# What Does This Face of PqqD Ask of an Antibody?

How do you grip a surface that is greasy in the middle and charged around the edge? That is the problem posed by coenzyme PQQ synthesis protein D (PqqD), a bacterial protein. At the chosen site, Leu11, Leu12, Tyr96 and Val100 offer a nonpolar patch. Around it sit positive Lys7, Arg98, Arg107 and Lys116, and negative Glu93 and Glu97.

Target: MRRKINKNDNLLELIPLKNEKFDWKINEEGLVQVIILRNSMLDRIVRVFFNTPKFMKIDLDKYGSFIWNCIDGTKNIEEIGQKFKEKFGEEVEPLYERLVTYINILRNNKFIKLVKESDIND

The binder is an antibody Fv. H: marks its heavy chain and L: its light chain; residues without a prefix belong to the target. Numbering runs sequentially along each chain.

Starting design: VH: EVQLVESGAEVKKPGASVKVSCKASGYTSTLAVTHWVRQAPGQRLEWMGWIATFNGNIKYSQKFQDRVTITRDTSASTAYMELSSLRSEDTAIYYCARWEYDYVDEDGLVSLRSTMYWGQGTLVTVSS VL: QSALTQPASVSGSPGQSITISCTGTSSDVGDLGLVSWFQQHPGKAPKLMLYDVSKRASGVSSRFSGSKSGNTASLTISGLQAEDEADYYCSSYGSSATFVFGGGTKLTVL

The predicted pose of the binder on its target:
């Protein structure tokens, strides 16, 4: 059977990785904008008939942008949290509750994936 | 599952202190935040403070900060709330509420989850 | 004080949809994923219904849904049933890392 839930410190050891499928850039306000290319066969058909845009752009707020910039494949959630607290101080407490929320938003939109530290060392 | 069991009801005189315990049992997460919340008869929920399990950080409500002390015993998976200088208006049910954070692995697809548990409540009665 | 503002009461008939609002500041409600909703029946501890604005807690009916727009979060109950009659509280973390409950909304099912 598969594991459904992990309730030990392994959560903080998870490493976020950017999904290389999505480009991103910094907007004029210094915030991250994730760029979604809509270029599947269906998207191309829809564009021909409905004149829809080829790209979608999603702006991250200041917290999401900072977290995005921390995601480089070398930091686990605990390490990202330390930098998050350094940058924003008390406004991001309780630290890991808020950080987990932002990371989960990125993961649910498929902008990142989460990997176990053990899977990297193999 | 996690269960939160609070200490039994207490009857106190004005000026005394009360210490309520909240023991978490079952398969608990090491990443959790425990809140203390009270509710006087017929009144709204009132937040008193939280303690974060991982780093031990504590935040108190401004209303209670001079009279409340929140502590923990991580080896016993127990949080405590002590309220001093009791008054009759402190008569209330005192709840602990624990947010737990964990992750779910579904055939290699990892996602994050939060789950909340409430204690049964502890009635504290303050009367002369 | 800086409380989350909820209507004192709402009512609806069985089968209807109702919405309970929760309005705060941009730091209380505008923060992504921090608004939670609790149901409390008389004499019982509160029960988590929704967290992170719209995520249902385990075992909560799909009749309960959540959303936000600007500084207002909303709890919507569709297909209203008699057992939905309860007090409902929203909650969030404030800008100073404090926690706050709304004043509560009494839902009556007529």
């Amino acid at each position: 059977m598969r594991r459904k839930i992990n309730k030990n410190d392994n959560l903080l050891e998870l490493i976020p990785l950017k999904n290389e499928k999505f480009d991103w850039k910094i907007n004029e306000e210094g915030l991250v904008q994730v760029i979604i290319l809509r270029n599947s066969m269906l998207d191309r058909i829809v564009r021909v008939f409905f004149n829809t845009p080829k790209f979608m752009k999603i702006d991250l707020d200041k917290y999401g942008s900072f977290i995005w910039n921390c995601i480089d494949g070398t930091k686990n959630i605990e390490e990202i949290g330390q930098k998050f607290k350094e940058k924003f101080g008390e406004e991001v407490e309780p630290l890991y509750e808020r950080l987990v929320t932002y990371i989960n938003i990125l993961r649910n939109n498929k902008f990142i994936k989460l990997v176990k530290e053990s899977d990297i060392n193999d | 599952e996690v269960q939160l069991v609070e200490s039994g009801a207490e009857v106190k005189k004005p000026g005394a202190s009360v210490k309520v315990s909240c023991k978490a049992s079952g398969y608990t997460s090491t990443l959790a935040v425990t809140h203390w919340v009270r509710q006087a008869p017929g009144q709204r929920l009132e937040w008193m403070g939280w303690i974060a399990t991982f780093n031990g950080n504590i935040k108190y409500s401004q209303k209670f900060q001079d009279r409340v002390t929140i502590t923990r015993d991580t080896s016993a998976s127990t949080a405590y709330m002590e309220l001093s200088s009791l008054r009759s208006e402190d008569t209330a049910i005192y709840y602990c509420a624990r947010w737990e954070y964990d992750y779910v692995d579904e055939d290699g697809l990892v996602s994050l989850r939060s789950t909340m548990y409430w204690g049964q409540g502890t009635l504290v009665t303050v009367s002369s | 004080q800086s409380a989350l503002t909820q209507p004192a009461s709402v009512s609806g008939s069985p089968g209807q949809s109702i919405t309970i609002s929760c309005t705060g500041t941009s730091s209380d409600v505008g923060d992504l994923g921090l608004v939670s909703w609790f149901q409390q029946h008389p004499g019982k501890a509160p029960k988590l219904m929704l967290y992170d604005v719209s995520k249902r807690a385990s075992g909560v009916s799909s009749r309960f849904s959540g959303s936000k727009s600007g500084n207002t979060a909303s709890l919507t109950i569709s297909g209203l049933q008699a057992e939905d009659e309860a007090d409902y509280y929203c909650s969030s973390y404030g800008s100073s890392a404090t926690f706050v409950f709304g004043g509560g909304t009494k839902l009556t099912v007529l």

Structures and outcomes alike are computed, not measured: they are a model's in silico judgement of each interface, and real binding is unknown. Each variant is built on the template, the best design so far, and its substitutions are kept only if it is predicted to bind better.

## 1. H:F54G, H:I58T, H:L109I and H:R113K

I'm tempted to drop this variant from the panel. Would that mean missing a better binder?

Result: No, drop it; binding is predicted to decline. In the template, H:Phe54 packs against Leu12 and Tyr96, and H:Arg113 against Ile5. Both contacts vanish, while H:58 and H:109 have little to lose. Glycine has no side chain to cover the nonpolar patch, which probably contributes.

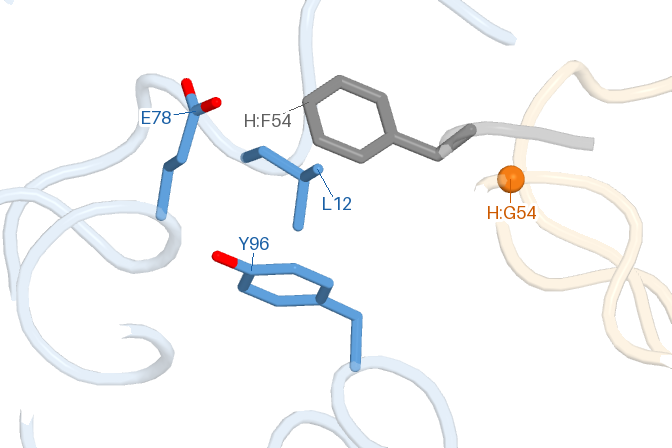
H:F54G, old side chain gray and new one orange, with target residues Leu12, Glu78 and Tyr96 in blue. Only one of the repeated predictions is pictured each time, with dashes for its possible hydrogen bonds; the text goes by what most predictions agree on, which may be fewer bonds.

## 2. H:W50L and L:D31Q

How does this variant bind the target, compared with the template?

Result: Far more weakly, by prediction, so the template stands. H:Trp50 lies over Glu93 and Pro94; L:Asp31 has no steady contact. The variant's own pose is too uncertain to read. Leucine is smaller than tryptophan and not aromatic, so lost cover over Pro94 is a plausible cause, though the light-chain substitution isn't excluded.

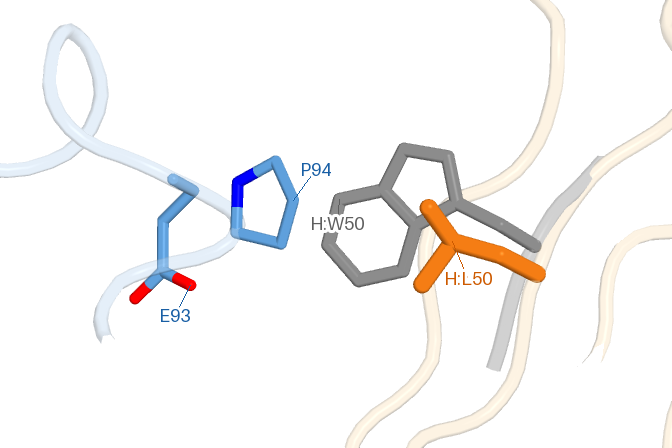
H:W50L laid onto the earlier design's pose, with Glu93 and Pro94.

## 3. H:L109F, H:L112T, H:Y117N and L:G33L

What is the effect of these four substitutions on the binder's affinity for the target?

Result: Affinity is predicted to fall sharply; none is kept. H:Leu112 is the buried one, touching Leu11, Val100, Ile103, Asn104 and Leu114. H:Tyr117 hydrogen-bonds to Lys7. Threonine is more polar than leucine and likely suits that greasy pocket less, but no reliable pose shows which change matters most.

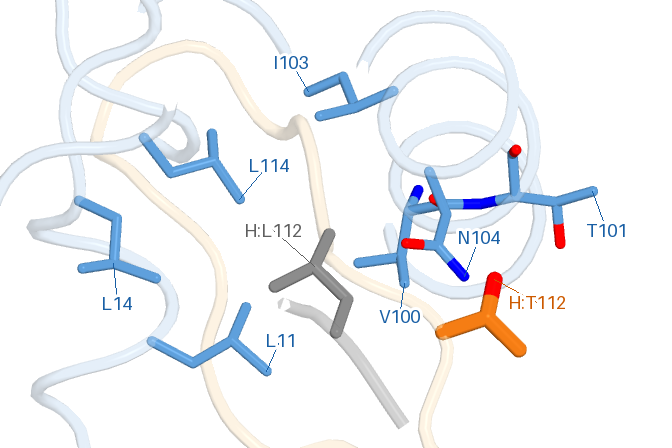
H:L112T laid onto the earlier design's pose, with Leu11, Leu14, Val100, Thr101, Ile103, Asn104 and Leu114.

## 4. H:L31I, L:G33R, L:Y93W and L:G94E

Should we consider this variant a downgrade from the template?

Result: No, essentially a lateral move in the model's view, and the template is unchanged. H:Ile31 keeps Leu11 and Tyr96 and adds Leu12 and Glu97. L:Trp93 keeps Pro94 and adds Arg98. Against that, H:Ser111 loses Arg107 and H:112 loses Leu11. Gains and losses may simply offset.

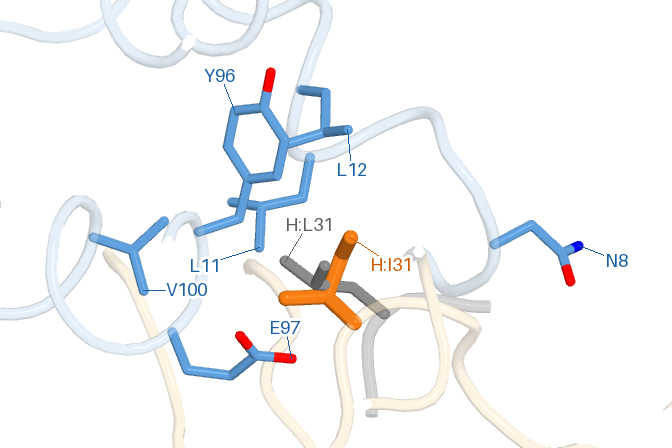
H:L31I with Asn8, Leu11, Leu12, Tyr96, Glu97 and Val100.

## 5. H:T30S, H:Y101F, H:D107S and H:V110T

Would you classify predicted binding here as increased, decreased or unchanged?

Result: Decreased, and by a large margin; the template holds. H:Thr30 pairs with Lys7 backbone to backbone, H:Tyr101 packs on Glu97, and H:Val110 sits against Leu14 and Leu114. Threonine is more polar than valine, a possible cost beside two leucines. With no dependable pose, the blame can't be divided.

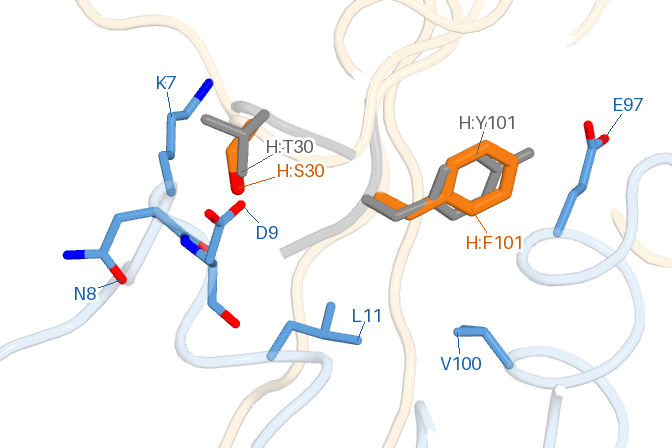
H:Y101F and H:T30S laid onto the earlier design's pose, with Lys7, Asn8, Asp9, Leu11, Glu97 and Val100.

## 6. H:T30L, H:S111Q, H:R113W and L:G94W

Suppose we leave this variant out. Do we miss a better binder?

Result: No, leave it out; it is predicted to bind much worse. H:Ser111 touches Arg107, H:Arg113 touches Ile5 despite lying near like-charged Lys7, and L:Gly94 only grazes Arg98. All four replacements are larger, so crowding is a fair guess, but the model settles on no clear arrangement to confirm it.

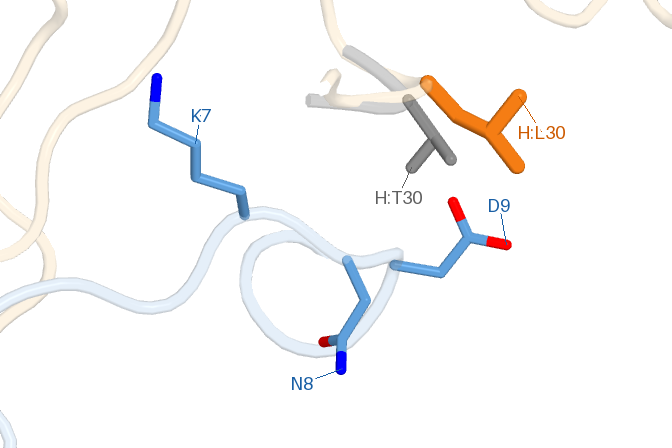
H:T30L laid onto the earlier design's pose, with Lys7, Asn8 and Asp9.

## 7. H:L31F and H:Y103R

Describe how this variant binds, relative to the template.

Result: Much more weakly, according to the model, and the template remains. H:Tyr103 packs on Asn6, Asn10, Leu11 and Leu14, and its backbone pairs with that of Asn6. Arginine brings a positive charge to the two leucines, a likely penalty. H:L31F changes too, so the loss can't be assigned to either alone.

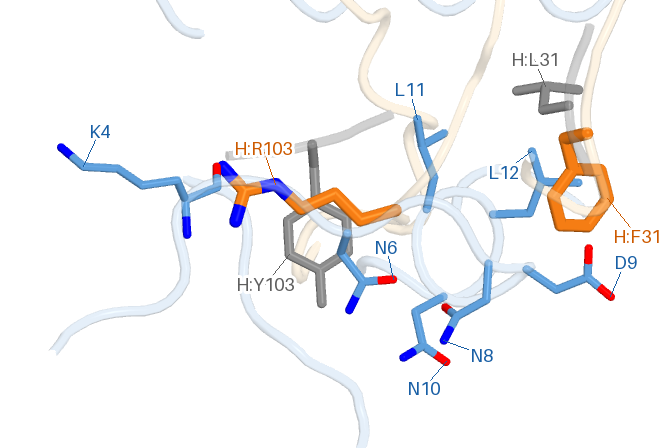
H:Y103R and H:L31F laid onto the earlier design's pose, with Lys4, Asn6, Asn8, Asp9, Asn10, Leu11 and Leu12.

## 8. H:Y103W and H:L112S

Position 103 stays aromatic this time. What happens to affinity?

Result: A steep predicted decrease; neither substitution is adopted. Tryptophan is bulkier than tyrosine, and serine is small and polar where H:Leu112 had filled a nonpolar pocket. Either could hurt. The serine result at least agrees with the earlier failure containing threonine, though both came in company.

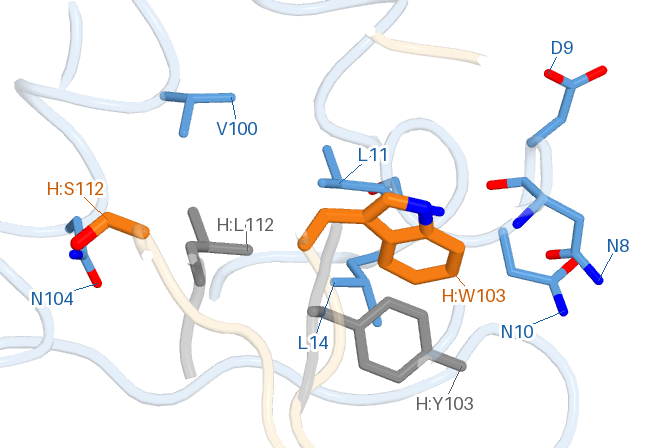
H:Y103W and H:L112S laid onto the earlier design's pose, with Asn8, Asp9, Asn10, Leu11, Leu14, Val100 and Asn104.

## 9. H:N57L and H:L112I

Is this variant a downgrade from the template?

Result: No, an upgrade by prediction, and both substitutions enter the template. H:Asn57 gives up a hydrogen bond to Glu93, and H:Leu57 packs on that residue instead. H:Ile112 keeps Val100, Asn104 and Leu114 but loses Leu11 and Ile103. H:Leu31 and H:Tyr101 both gain Val100. Better nonpolar packing around Val100 may explain the gain; the pair shares the credit.

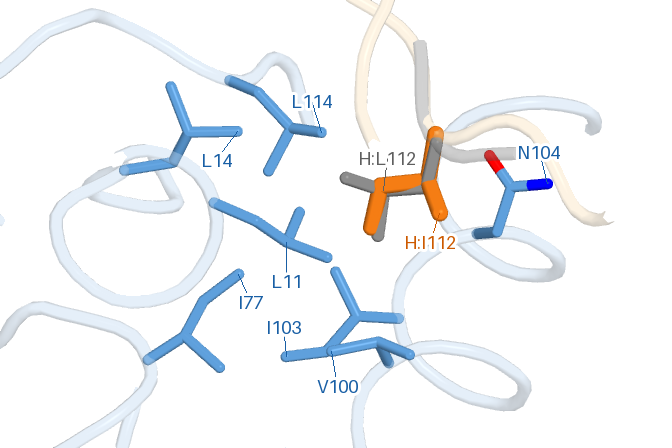
H:L112I with Leu11, Leu14, Ile77, Val100, Ile103, Asn104 and Leu114.

## 10. H:D102T, H:V110L, H:I112L and L:L34G

Increased, decreased or unchanged: which describes predicted binding now?

Result: Decreased, strongly, so the new template is untouched. H:Asp102 packs on Lys7, and L:Leu34 on Arg98 and Thr101. Threonine removes a negative charge near a lysine, and glycine removes a whole side chain. H:112 also returns to leucine. Without a trustworthy pose, these effects stay tangled.

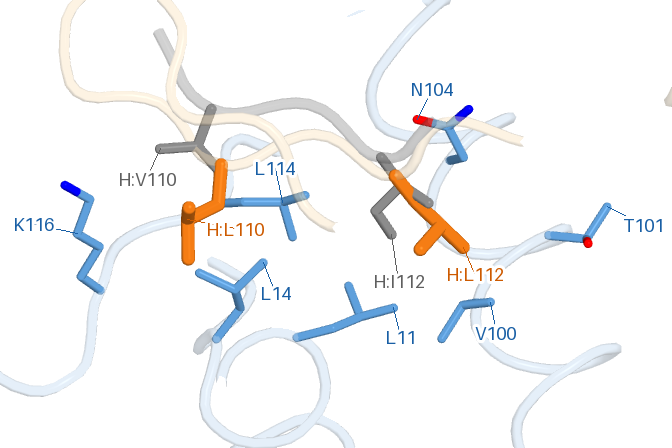
H:I112L and H:V110L laid onto the earlier design's pose, with Leu11, Leu14, Val100, Thr101, Asn104, Leu114 and Lys116.

## 11. H:A32V, H:L109F, H:S111W and L:L32F

If this variant goes, does a better binder go with it?

Result: No, it can go; binding is predicted to be far poorer. H:Ala32 lies near Glu97, H:Ser111 on Arg107 and L:Leu32 on Tyr102. Every substitution adds bulk, so overcrowding is a reasonable suspicion. The modelled pose is too unsure to say where.

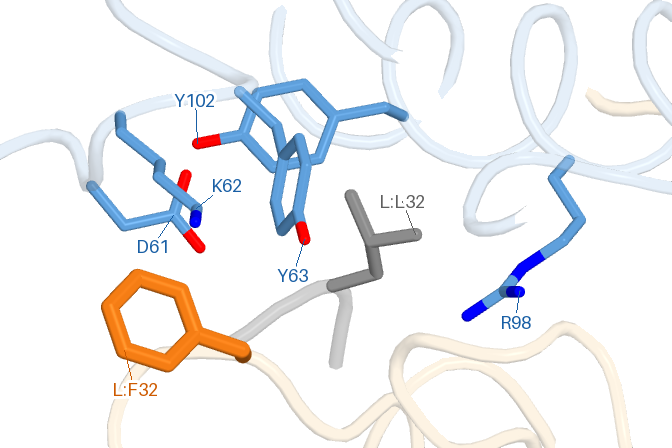
L:L32F laid onto the earlier design's pose, with Asp61, Lys62, Tyr63, Arg98 and Tyr102.

## 12. H:E106D and L:Y93F

These look like gentle changes. How does the variant compare with the template?

Result: It is predicted to bind far more weakly, and the template stays. H:Glu106 forms a salt bridge with Arg3; aspartate keeps the charge on a shorter side chain. L:Tyr93 packs on Pro94 and Arg98; phenylalanine keeps the ring but drops the hydroxyl. A weakened bridge to Arg3 is possible, but the size of the fall isn't really explained.

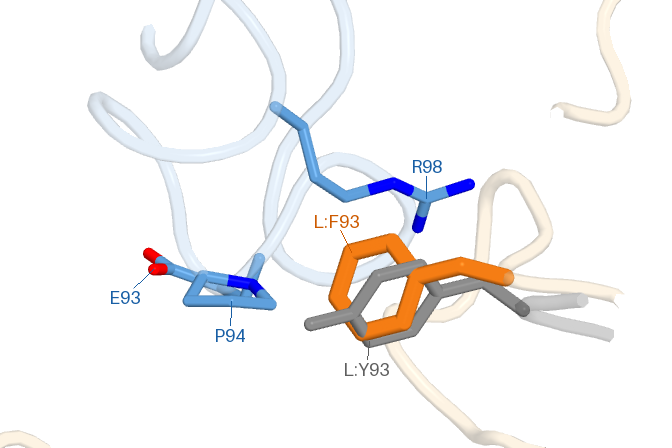
L:Y93F laid onto the earlier design's pose, with Glu93, Pro94 and Arg98.

## 13. H:L57N, H:D102T, H:I112L and L:A97D

Two of these restore starting residues, at H:57 and H:112. What is the effect on affinity?

Result: A large predicted loss, with nothing carried forward. L:Ala97 rests on Glu93, so aspartate would bring negative charge towards negative charge, a probable handicap. H:D102T recurs from an earlier failure, but again in company, so its own effect stays unknown.

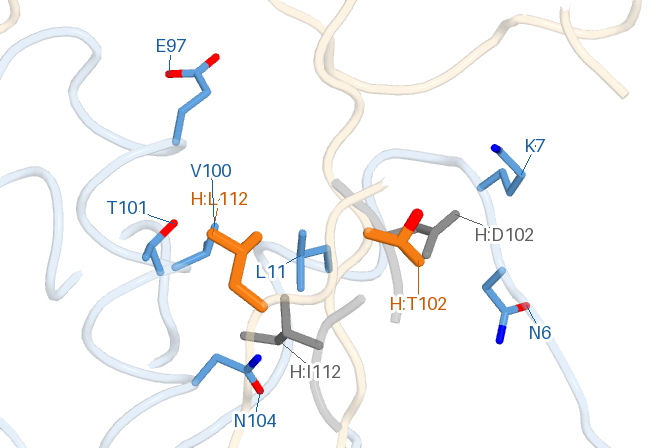
H:I112L and H:D102T laid onto the earlier design's pose, with Asn6, Lys7, Leu11, Glu97, Val100, Thr101 and Asn104.

## 14. H:Y27W, H:L57R, H:D102I and H:R113Y

Arginine at H:57 would face Glu93, its opposite in charge. Upgrade or downgrade?

Result: A clear downgrade, the model predicts, and the template keeps its residues. Whatever the arginine might offer, three other substitutions alter the region around Ile5 and Lys7. H:D102I removes a negative charge near Lys7, which may hurt. No firm pose separates the four.

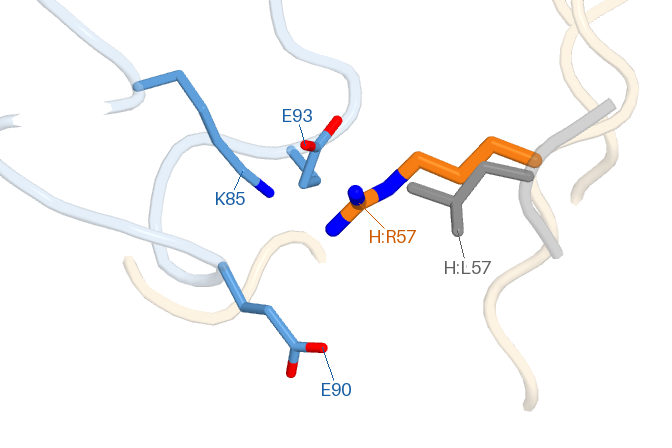
H:L57R laid onto the earlier design's pose, with Lys85, Glu90 and Glu93.

## 15. H:L31H, H:W50I, H:D107I and H:S111R

Classify the predicted change in binding.

Result: Decreased, again heavily; none is retained. H:Leu31 now touches Leu11, Tyr96, Glu97 and Val100, and histidine is more polar. H:Trp50 shrinks to isoleucine over Pro94. H:S111R sets positive charge beside Arg107. Each is a plausible liability, and they can't be told apart.

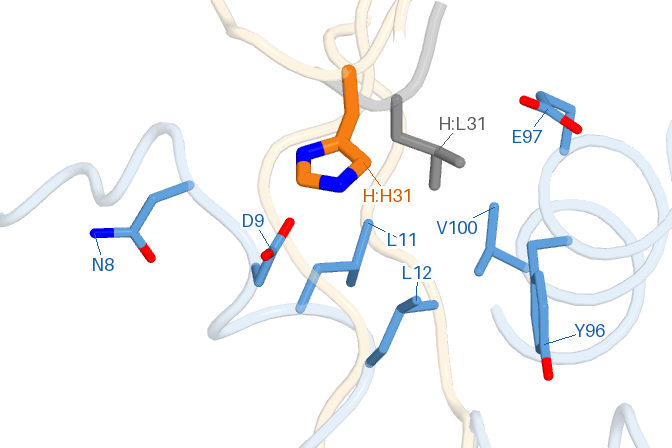
H:L31H laid onto the earlier design's pose, with Asn8, Asp9, Leu11, Leu12, Tyr96, Glu97 and Val100.

## 16. H:D102N, H:Y117G, L:G33S and L:Y93W

Should this variant be dropped, or would we lose a better binder?

Result: Keep it; it is predicted to bind better, and all four substitutions join the template. H:Asn102 packs on Ile5 rather than Lys7, and several Lys7 contacts disappear, including the H:Glu100 salt bridge. In return, L:Ser33 reaches Tyr102, H:Tyr101 hydrogen-bonds to Thr101, and H:Ser114 to Asn104. L:Trp93 still covers Pro94 and Arg98. The new contacts may outweigh the lost charge pairing, but no single change earns the credit.

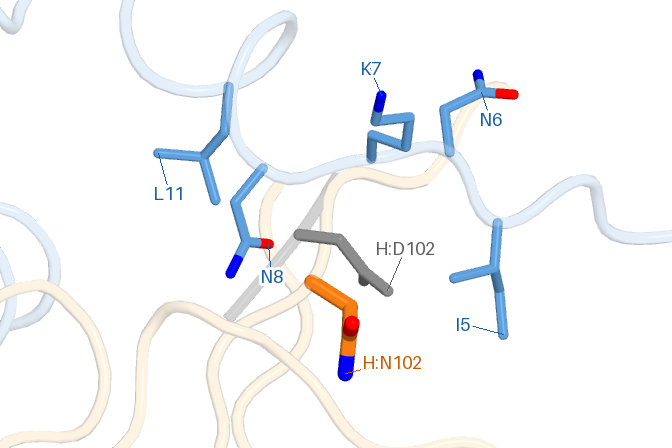
H:D102N with Ile5, Asn6, Lys7, Asn8 and Leu11.

## 17. H:S111G and L:S33G

What happens when two serines become glycines?

Result: The variant is predicted to bind far more weakly than the template, which stands. L:Gly33 loses Tyr102, and H:Gly111 merely grazes Arg107 and Leu114. The pose shifts, and H:Asn102 and H:Tyr103 lose Ile5 and Asn6. Two missing side chains plausibly loosen the fit, but their shares are unknown.

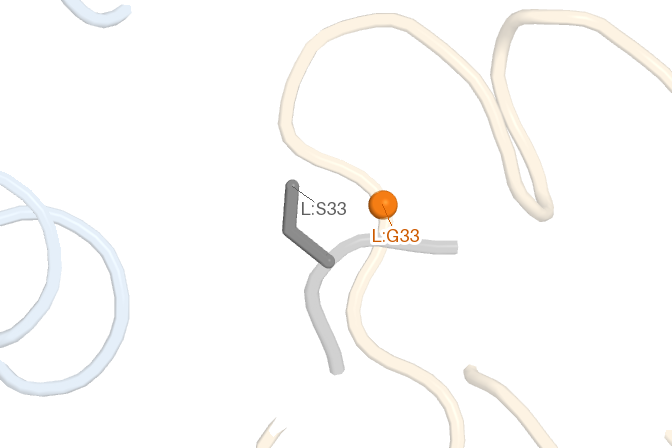
L:S33G, with the old binder laid onto the new pose; no target residue is close enough to be drawn.

## The best design

The overall best is variant 16, predicted to bind far better than the start. It carries H:N57L, H:D102N, H:L112I, H:Y117G, L:G33S and L:Y93W.

Final design: VH: EVQLVESGAEVKKPGASVKVSCKASGYTSTLAVTHWVRQAPGQRLEWMGWIATFNGLIKYSQKFQDRVTITRDTSASTAYMELSSLRSEDTAIYYCARWEYNYVDEDGLVSIRSTMGWGQGTLVTVSS VL: QSALTQPASVSGSPGQSITISCTGTSSDVGDLSLVSWFQQHPGKAPKLMLYDVSKRASGVSSRFSGSKSGNTASLTISGLQAEDEADYYCSSWGSSATFVFGGGTKLTVL

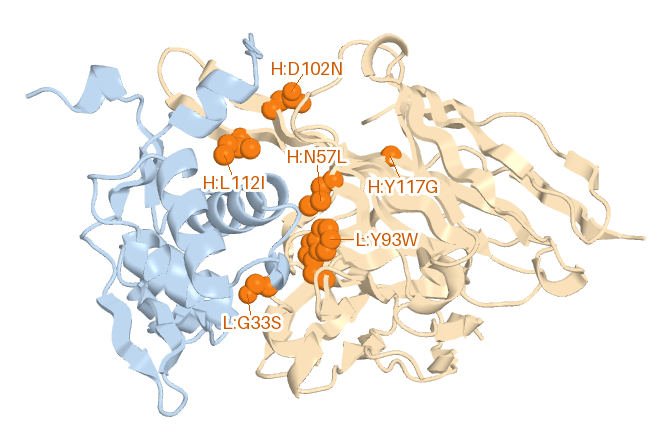
The whole final complex, target pale blue and binder pale orange, with side chains that differ from the start as orange spheres.

## What this target wants from a binder

For the nonpolar patch, the predictions favor greasy side chains: leucine or isoleucine at H:31, phenylalanine at H:54 and isoleucine at H:112. Polar residues at H:112 appear only in failures, and so does the return to leucine, always alongside other substitutions. Tyrosine at H:103 looks worth keeping, since both the arginine and tryptophan variants fail.

Over Glu93 and Pro94, they favor tryptophan at H:50, leucine at H:57 and a large aromatic at L:93, where tryptophan features in one tie and one gain. Extra negative charge at L:97 is best avoided.

At the charged rim, they favor keeping H:Asp105 for Lys116 and H:Glu106 for Arg3. A charge at H:102 seems dispensable: asparagine sits in the best design, although threonine and isoleucine occur only in failures. Small serines suit H:111 and L:33.

Most substitutions were tested in groups, so these are leads, not proofs. The natural next question is what each does alone.